# Design review of a nanobody against a Flavobacteriales rhodanese domain-containing protein

Target, a rhodanese domain-containing protein from Flavobacteriales: MKTICPKECKLKMQDNPSLKVVDIREAFEYEFCNLGNVHIPMQDFLDNVDSLDKTKTYVLMCKSGNRASALANLLICEKGLNNILVMEGGIMGWKEKNDPSLNIE

Starting nanobody, numbered sequentially along the chain: QVQLVESGGGLVQAGGSLRLSCGASGTISGIYYVGWYRQASGKQRELVASIYIGDDTSYADSVKGRFTISRDNAKNTVYLQMNSLKPEDTAVYYCKAAQYRRGRNYQYWGQGTQVTVSS

Modelled complex:
Amino acid sequence: MKTICPKECKLKMQDNPSLKVVDIREAFEYEFCNLGNVHIPMQDFLDNVDSLDKTKTYVLMCKSGNRASALANLLICEKGLNNILVMEGGIMGWKEKNDPSLNIE
Amino acid sequence: QVQLVESGGGLVQAGGSLRLSCGASGTISGIYYVGWYRQASGKQRELVASIYIGDDTSYADSVKGRFTISRDNAKNTVYLQMNSLKPEDTAVYYCKAAQYRRGRNYQYWGQGTQVTVSS
């Protein structure tokens, strides 16, 4: 399971269209605060994993990184995927490194 | 197959506490999510609290600070501690488990347990 820090992720998003950040949190978490990225709750992500584009790199983001790490490990063990990264510290890590004005609650 | 059994519901006065239990049995490997949902009479079922593998938890705004979800892996049981109960918490409470096994995502529901909070 590989990770990416929020600063590196922000830089790569600017010039790498194959890198997709996916917010895997619950709907009420996303509605309260989000980064405007694609939102696919963890259960829905698992339901559609066979439809993932193998040419893309998916950066999983949750609140703190714990759910995203669990999902990445499931995908590696069950599907052998190698195109999954975990955002270190999740949206809390993004707040800390990139945007302290976020109110995540 | 996974079987879920809720317990711990009942009648309680406003301000009181209850602890719900969701016991899991059967082929439980690969369970990555347990959520507590509630359905008040005439309303849609709504998520109240959830716990993921790795012990990451989430709560609906209406219960934050009052409800706590936790799990005991030795007993294969997830708990919902409900404190400072209000009449608005009256509902049937269901647990749901999600399991990822052999490349497939499965979902299971319990039968529900009634919680009634009197004013």

All structures and binding outcomes described here were computed, and none was measured.

Candidate 1. The predicted effect of S50D with Y100F was much weaker binding, and no reliable complex emerged. In the parent, here the starting design, Ser50 in CDR2 grazed the target's Glu26, and Tyr100 in CDR3 rested on the target's Leu46 and Glu78. An aspartate beside Glu26 would plausibly be repelled, whereas phenylalanine removes only a hydroxyl, but the two effects were not separated.

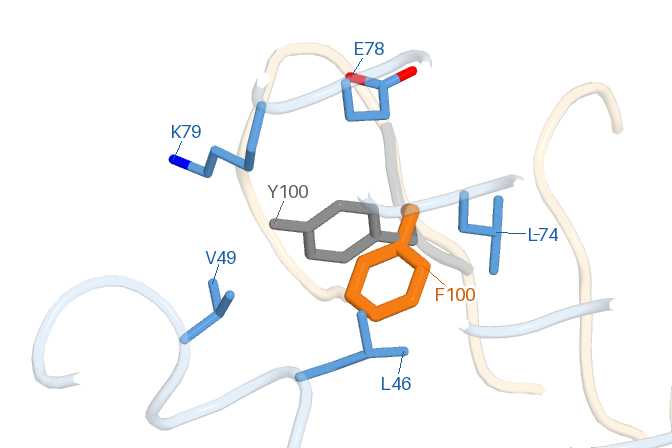
Y100F laid onto the parent's pose near the target's Leu46, Leu74 and Glu78, with the old side chain gray, the new one orange and target residues blue. Here and below, any dashes link polar atoms that lie close in one sampled model; the discussion ignores those that don't recur across predictions.

Candidate 2. When S50I and Y59W were introduced into CDR2, the modelled complex was about as tight as before. Ile50 pressed more fully against the target's Glu26 than serine had, but the binder's framework Leu47 lost its contact with that residue, perhaps an even trade. Trp59, like the tyrosine before it, only brushed the target's Phe28. Neither mutation was kept.

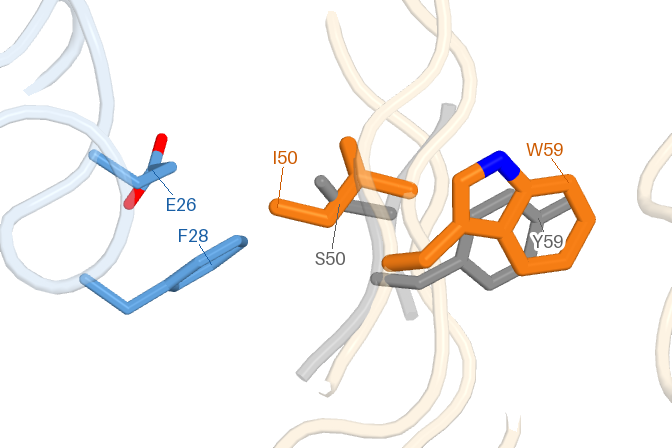
S50I and Y59W, shown with the target's Glu26 and Phe28.

Candidate 3. For Y32I with Y59W, the takeaway was that predicted binding deteriorated. No pose could be trusted, and the pair was dropped. The parent's Tyr32 in CDR1 lay across the target's Met42, Gln43, Leu46 and Leu74, a largely hydrophobic helical surface. Since Y59W had been tolerated in candidate 2, the likelier cause was isoleucine, which is hydrophobic but lacks the reach and flat face of a ring.

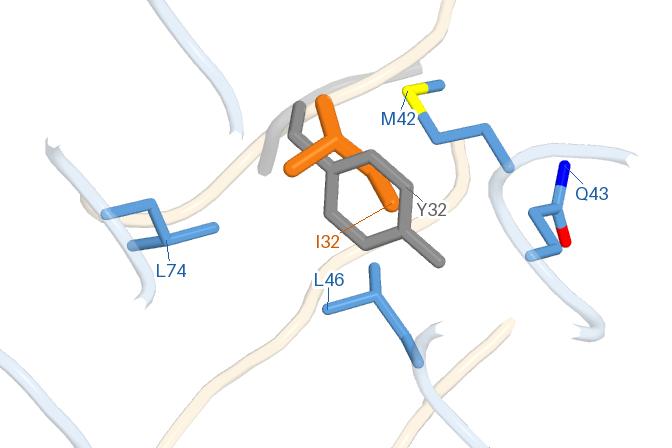
Y32I, shown with the target's Met42, Gln43, Leu46 and Leu74.

Candidate 4. The expected effect of Y32R with K96L was far weaker binding, with no dependable pose. Arginine would bring a charge to the hydrophobic patch that the binder's Tyr32 had covered. Leucine in CDR3 could not reproduce the hydrogen bond from Lys96 to the target's Gln43. Either change could have been responsible, and both were discarded.

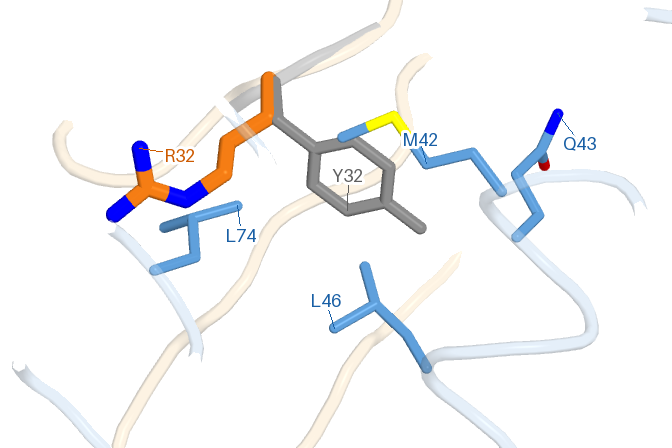
Y32R laid onto the parent's pose, with the target's Met42, Gln43, Leu46 and Leu74.

Candidate 5. When Y52A and R101L were introduced, the predicted complex was much weaker and its arrangement uncertain. The parent's Tyr52 in CDR2 did two jobs, hydrogen bonding to the target's Glu26 and leaning against its Met42 and Arg67. Alanine has neither the hydroxyl nor the bulk for this. Arg101 in CDR3 had only skimmed the target's Glu78, so the tyrosine seemed the greater loss, although removing a positive charge there may also have counted.

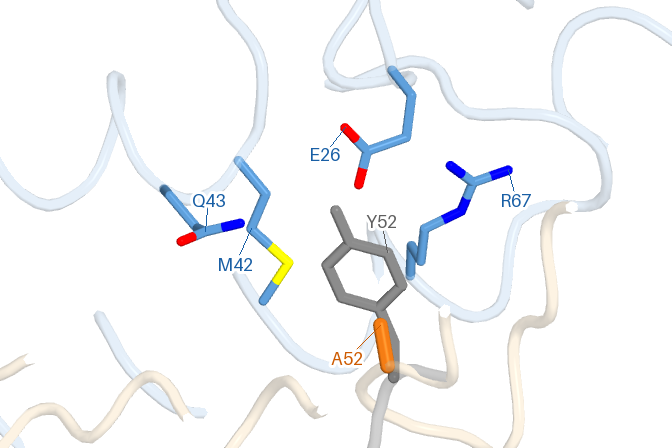
Y52A laid onto the parent's pose, with the target's Glu26, Met42 and Arg67.

Candidate 6. The takeaway for Y52L with N105Y was a sharp deterioration in predicted binding, again without a credible pose. Leucine retained some bulk at binder position 52 but offered no hydrogen bond to the target's Glu26. In CDR3, Asn105 had hydrogen bonded to the target's Asp47 and to the backbone of its Gln43, an arrangement that a much longer tyrosine would struggle to copy. The blame could not be divided.

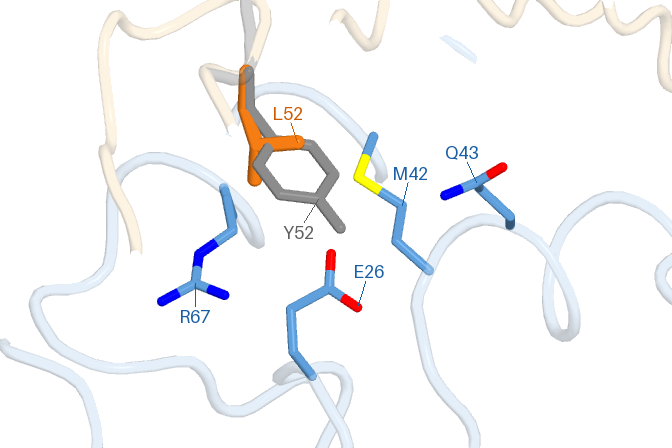
Y52L laid onto the parent's pose, with the target's Glu26, Met42 and Arg67.

Candidate 7. The computed effect of A98G with Y100L, both in CDR3, was that binding became neither stronger nor weaker. Gly98 gave up alanine's contact with the target's Gln43, while Leu100 kept the contacts with the target's Leu46 and Glu78 and added Leu74. The backbone of the binder's Gly103 gained a hydrogen bond to the target's Lys79, and the binder's Ser58 lost one to the target's Glu29. Gains and losses apparently balanced, and the parent stayed.

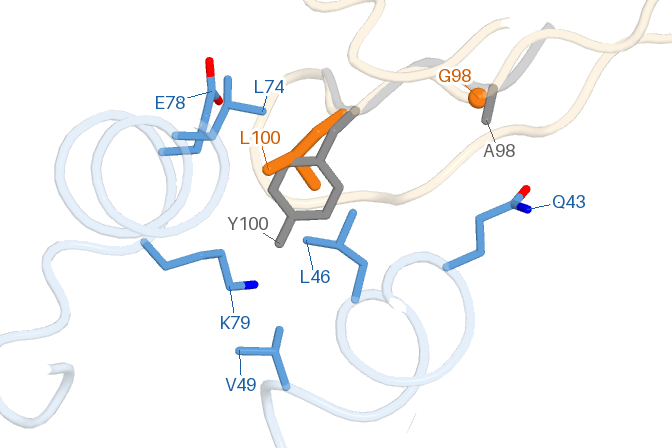
A98G and Y100L, shown with the target's Gln43, Leu46, Leu74 and Glu78.

Candidate 8. When V34I was introduced alone, the computed complex was essentially no different. Neither valine nor isoleucine at this CDR1 position made lasting contact with the target, so the extra methyl group probably had nothing to offer the interface. It was not retained.

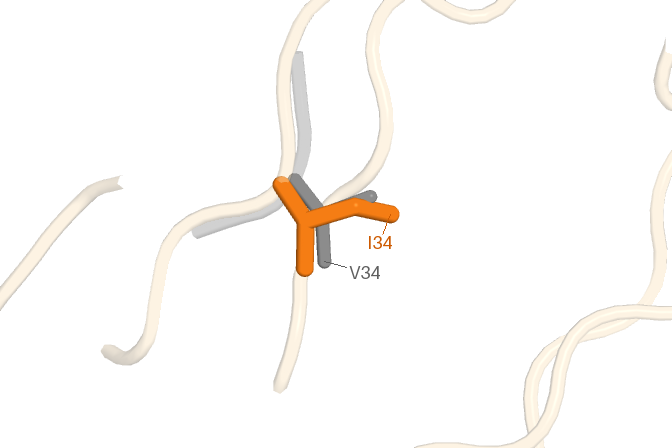
V34I, with no target residue close enough to be drawn.

Candidate 9. For Y52K, the takeaway was that predicted binding deteriorated severely, leaving no reliable pose. This single mutation showed that the binder's Tyr52 mattered in its own right. Lysine might in principle pair with the target's Glu26, but it would also approach the positive Arg67 and has no ring to lay against Met42. Charge complementarity to one neighbor was apparently not enough.

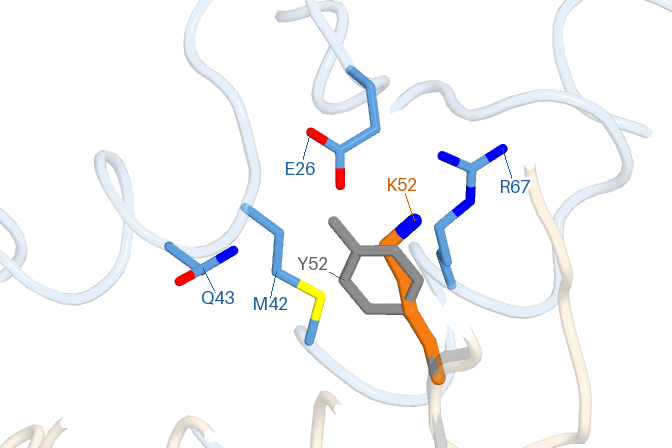
Y52K laid onto the parent's pose, with the target's Glu26, Met42 and Arg67.

Candidate 10. The expected effect of Y100K was much weaker binding, and the binder could not be placed with confidence. Although the parent's Tyr100 touched the target's acidic Glu78, it also covered Leu46, and leucine at this position had reached Leu74. The site seemed to need nonpolar surface more than a counter-charge, and the target's nearby Lys79 may also have repelled the lysine.

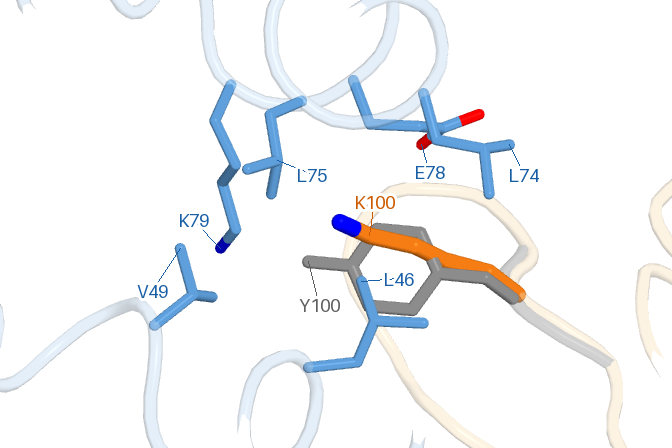
Y100K laid onto the parent's pose, with the target's Leu46, Leu74, Glu78 and Lys79.

Candidate 11. When V34I and Y100L were introduced together, the predicted complex was weaker and its pose doubtful. V34I alone had been neutral, which pointed to leucine as a poorer partner than tyrosine for the target's Leu46 and Glu78. Its tolerance in candidate 7 may have depended on the binder's Gly98. The starting design remained the parent.

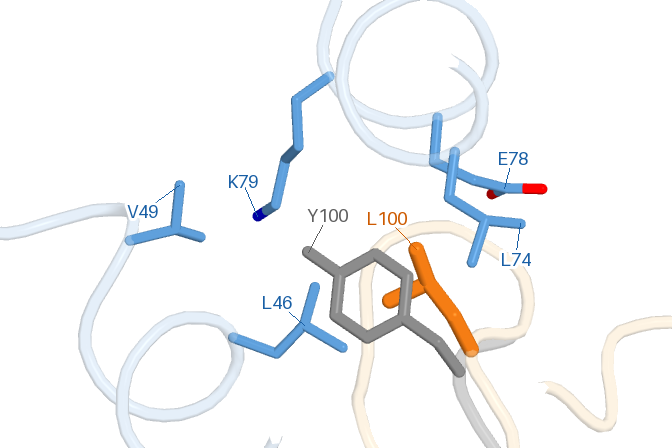
Y100L, shown with the target's Leu46, Leu74, Glu78 and Lys79.

Candidate 12. The takeaway for A98G with Y100F was that predicted binding improved greatly. Phe100 kept tyrosine's contacts with the target's Leu46 and Glu78 and extended to Leu74 and Lys79, while Gly98 again lost touch with the target's Gln43. Candidate 7 differed only in having leucine at position 100, so phenylalanine was clearly preferred alongside Gly98. Its nonpolar ring probably fitted between the target's leucines and the hydrocarbon stems of the charged residues. Glycine may have helped the loop settle, but was never tested alone. This design became the parent, and it also implicated S50D in the outcome of candidate 1.

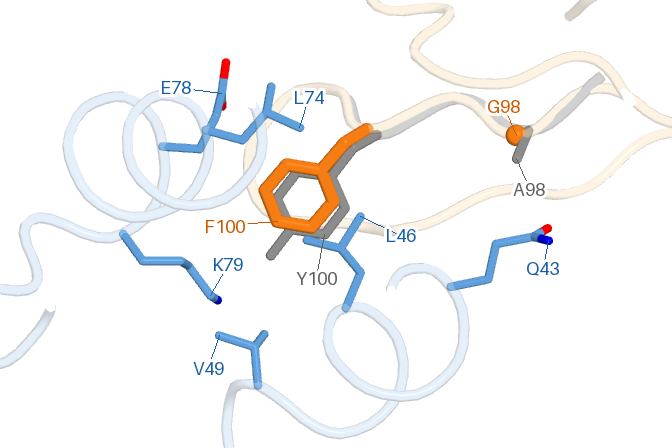
A98G and Y100F, shown with the target's Gln43, Leu46, Leu74, Glu78 and Lys79.

Candidate 13. The predicted effect of Y52L with F100T was far weaker binding, without a trustworthy pose. The pair removed an aromatic ring from both CDR2 and CDR3. Leucine could not supply Tyr52's hydrogen bond to the target's Glu26, and small, polar threonine seemed unable to span the target surface from Leu46 to Lys79. Both mutations were rejected.

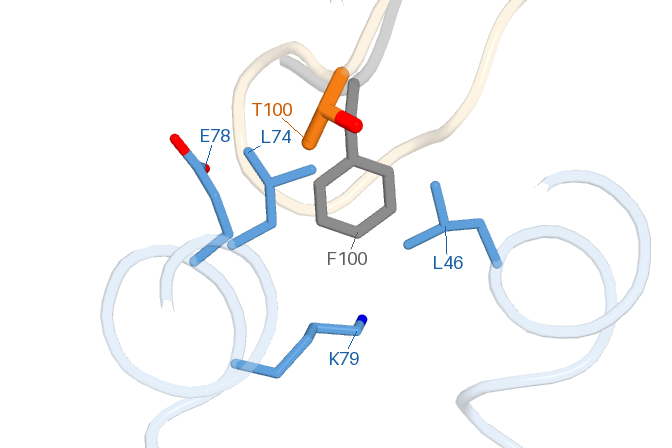
F100T laid onto the parent's pose, with the target's Leu46, Leu74, Glu78 and Lys79.

Candidate 14. When S50I was introduced alone, the modelled complex was weaker. Ile50 made only glancing contact with the target's Glu26 and Gln43. Around Gln43, the binder's Tyr33 gained a hydrogen bond, but its Lys96 lost one and its Tyr32 lost contact. The branched side chain may have disturbed this cluster. Since S50I had been tolerated in candidate 2, its cost seemed to depend on the surrounding sequence. Ser50 stayed.

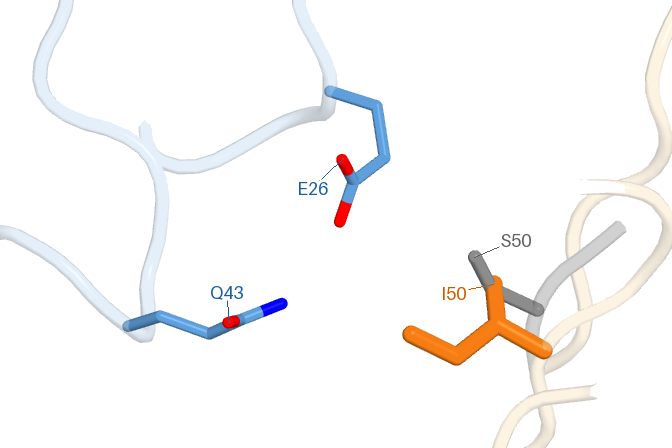
S50I, shown with the target's Glu26 and Gln43.

Candidate 15. For Y52H with S58R, the takeaway was a steep deterioration in predicted binding, with no convincing pose. Histidine is aromatic and can hydrogen bond, but may be too short to reach the target's Glu26 as Tyr52 did. Arginine put a long, charged side chain where the small Ser58 of CDR2 had sat against the target's Phe28. Neither effect was isolated, and neither mutation was kept.

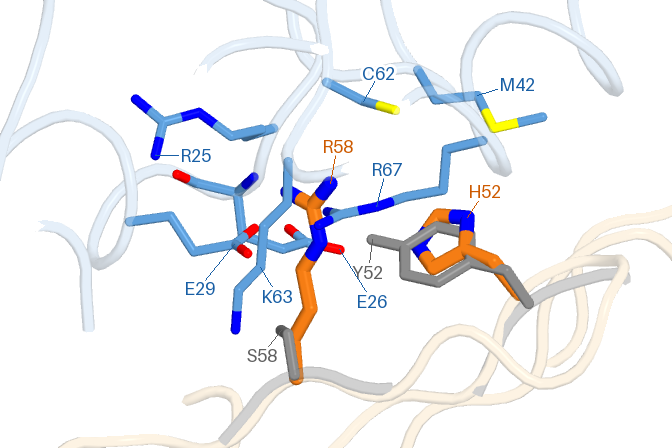
Y52H and S58R laid onto the parent's pose, with the target's Glu26, Glu29, Met42 and Arg67.

Candidate 16. The expected effect of G30S with S58P was much stronger binding. Pro58 kept serine's contact with the target's Phe28 and added Glu26. The binder's Ser50 now hydrogen bonded to that glutamate, and its Tyr52 nestled against it. Proline's compact ring may have both filled space and steadied CDR2. Position 30 in CDR1 made no persistent target contact before or after, so the contacts pointed to proline, although an indirect contribution from Ser30 could not be excluded. Both mutations were carried forward.

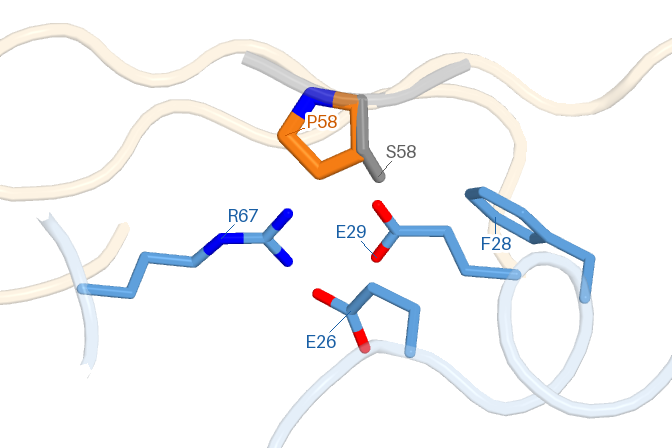
S58P, shown with the target's Glu26, Phe28, Glu29 and Arg67.

Candidate 17. When Q107H was introduced into CDR3, the predicted complex was tighter. His107 hydrogen bonded to the target's Asp47, just as glutamine had, and the binder's Tyr33 gained a hydrogen bond to the target's Gln43. The stiffer histidine may have held its partner more steadily, but the contacts only partly explained the gain. This design became the parent.

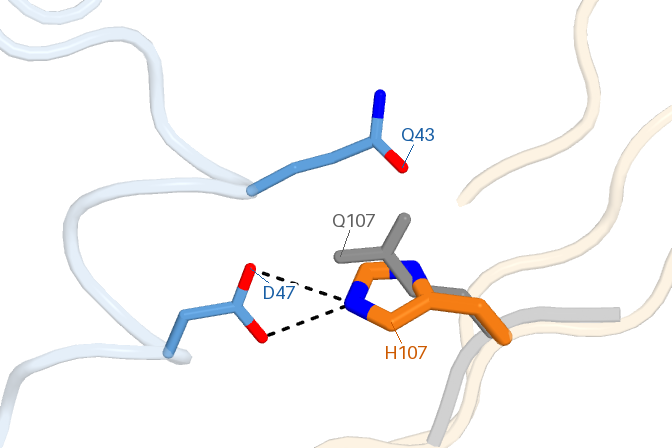
Q107H, shown with the target's Gln43 and Asp47.

Candidate 18. The takeaway for S50N with F100H was that predicted binding deteriorated greatly, although a pose was retained. Asn50 preserved the hydrogen bond to the target's Glu26. His100 still met the target's Leu46, Leu74 and Glu78 but no longer Lys79, which instead hydrogen bonded to the backbone of the binder's Gly103. At the target's Gln43, the binder lost both Tyr32's contact and Asn105's hydrogen bond to the backbone. A smaller, more polar ring probably suited the leucines less well, but Asn50 may also have unsettled the Gln43 region. The pair was discarded.

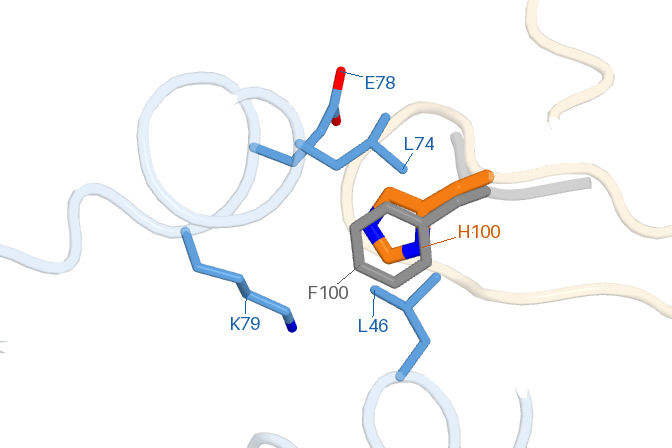
F100H, shown with the target's Leu46, Leu74, Glu78 and Lys79.

The best design overall was candidate 17, carrying G30S, S58P, A98G, Y100F and Q107H. Its interface was modelled with confidence, and it was predicted to bind far better than the starting design.

Final nanobody: QVQLVESGGGLVQAGGSLRLSCGASGTISSIYYVGWYRQASGKQRELVASIYIGDDTPYADSVKGRFTISRDNAKNTVYLQMNSLKPEDTAVYYCKAGQFRRGRNYHYWGQGTQVTVSS

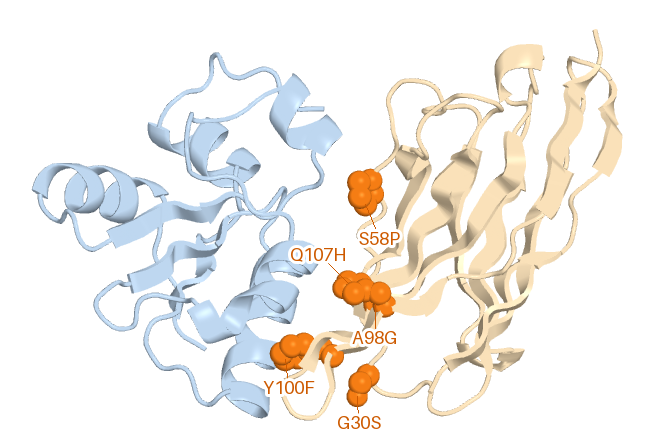
The whole final complex, with the target pale blue, the binder pale orange and the side chains that differ from the start as orange spheres.

The predictions favored three aromatic side chains on the binder. Tyr32 covered the target's Met42, Gln43, Leu46 and Leu74. Tyr52 combined a hydrogen bond to the target's Glu26 with contacts to Met42 and Arg67. Phe100, accompanied by Gly98, spanned the target's Leu46, Leu74, Glu78 and Lys79. They also favored compact residues near the target's Glu26 and Phe28, namely serine at binder position 50 and proline at 58, the latter tested only with Ser30.

Polar contacts completed the modelled interface. The binder's Tyr33, Lys96 and Asn105 hydrogen bonded to the target's Gln43, its Asn105 and His107 to Asp47, and its backbone at positions 102 and 103 to Glu78. Salt bridges joined the binder's Asp56 to the target's Arg67 and the binder's Lys64 to the target's Glu105, which also lay near the like charge of the binder's Asp61.

The predictions argued against replacing Tyr32 or Tyr52, against charged or small polar residues at binder position 100, and against acidic or bulky ones at position 50. Much of that evidence came from paired mutations, but the two lone lysine substitutions agreed: even beside a target glutamate, the aromatic ring was favored over a complementary charge.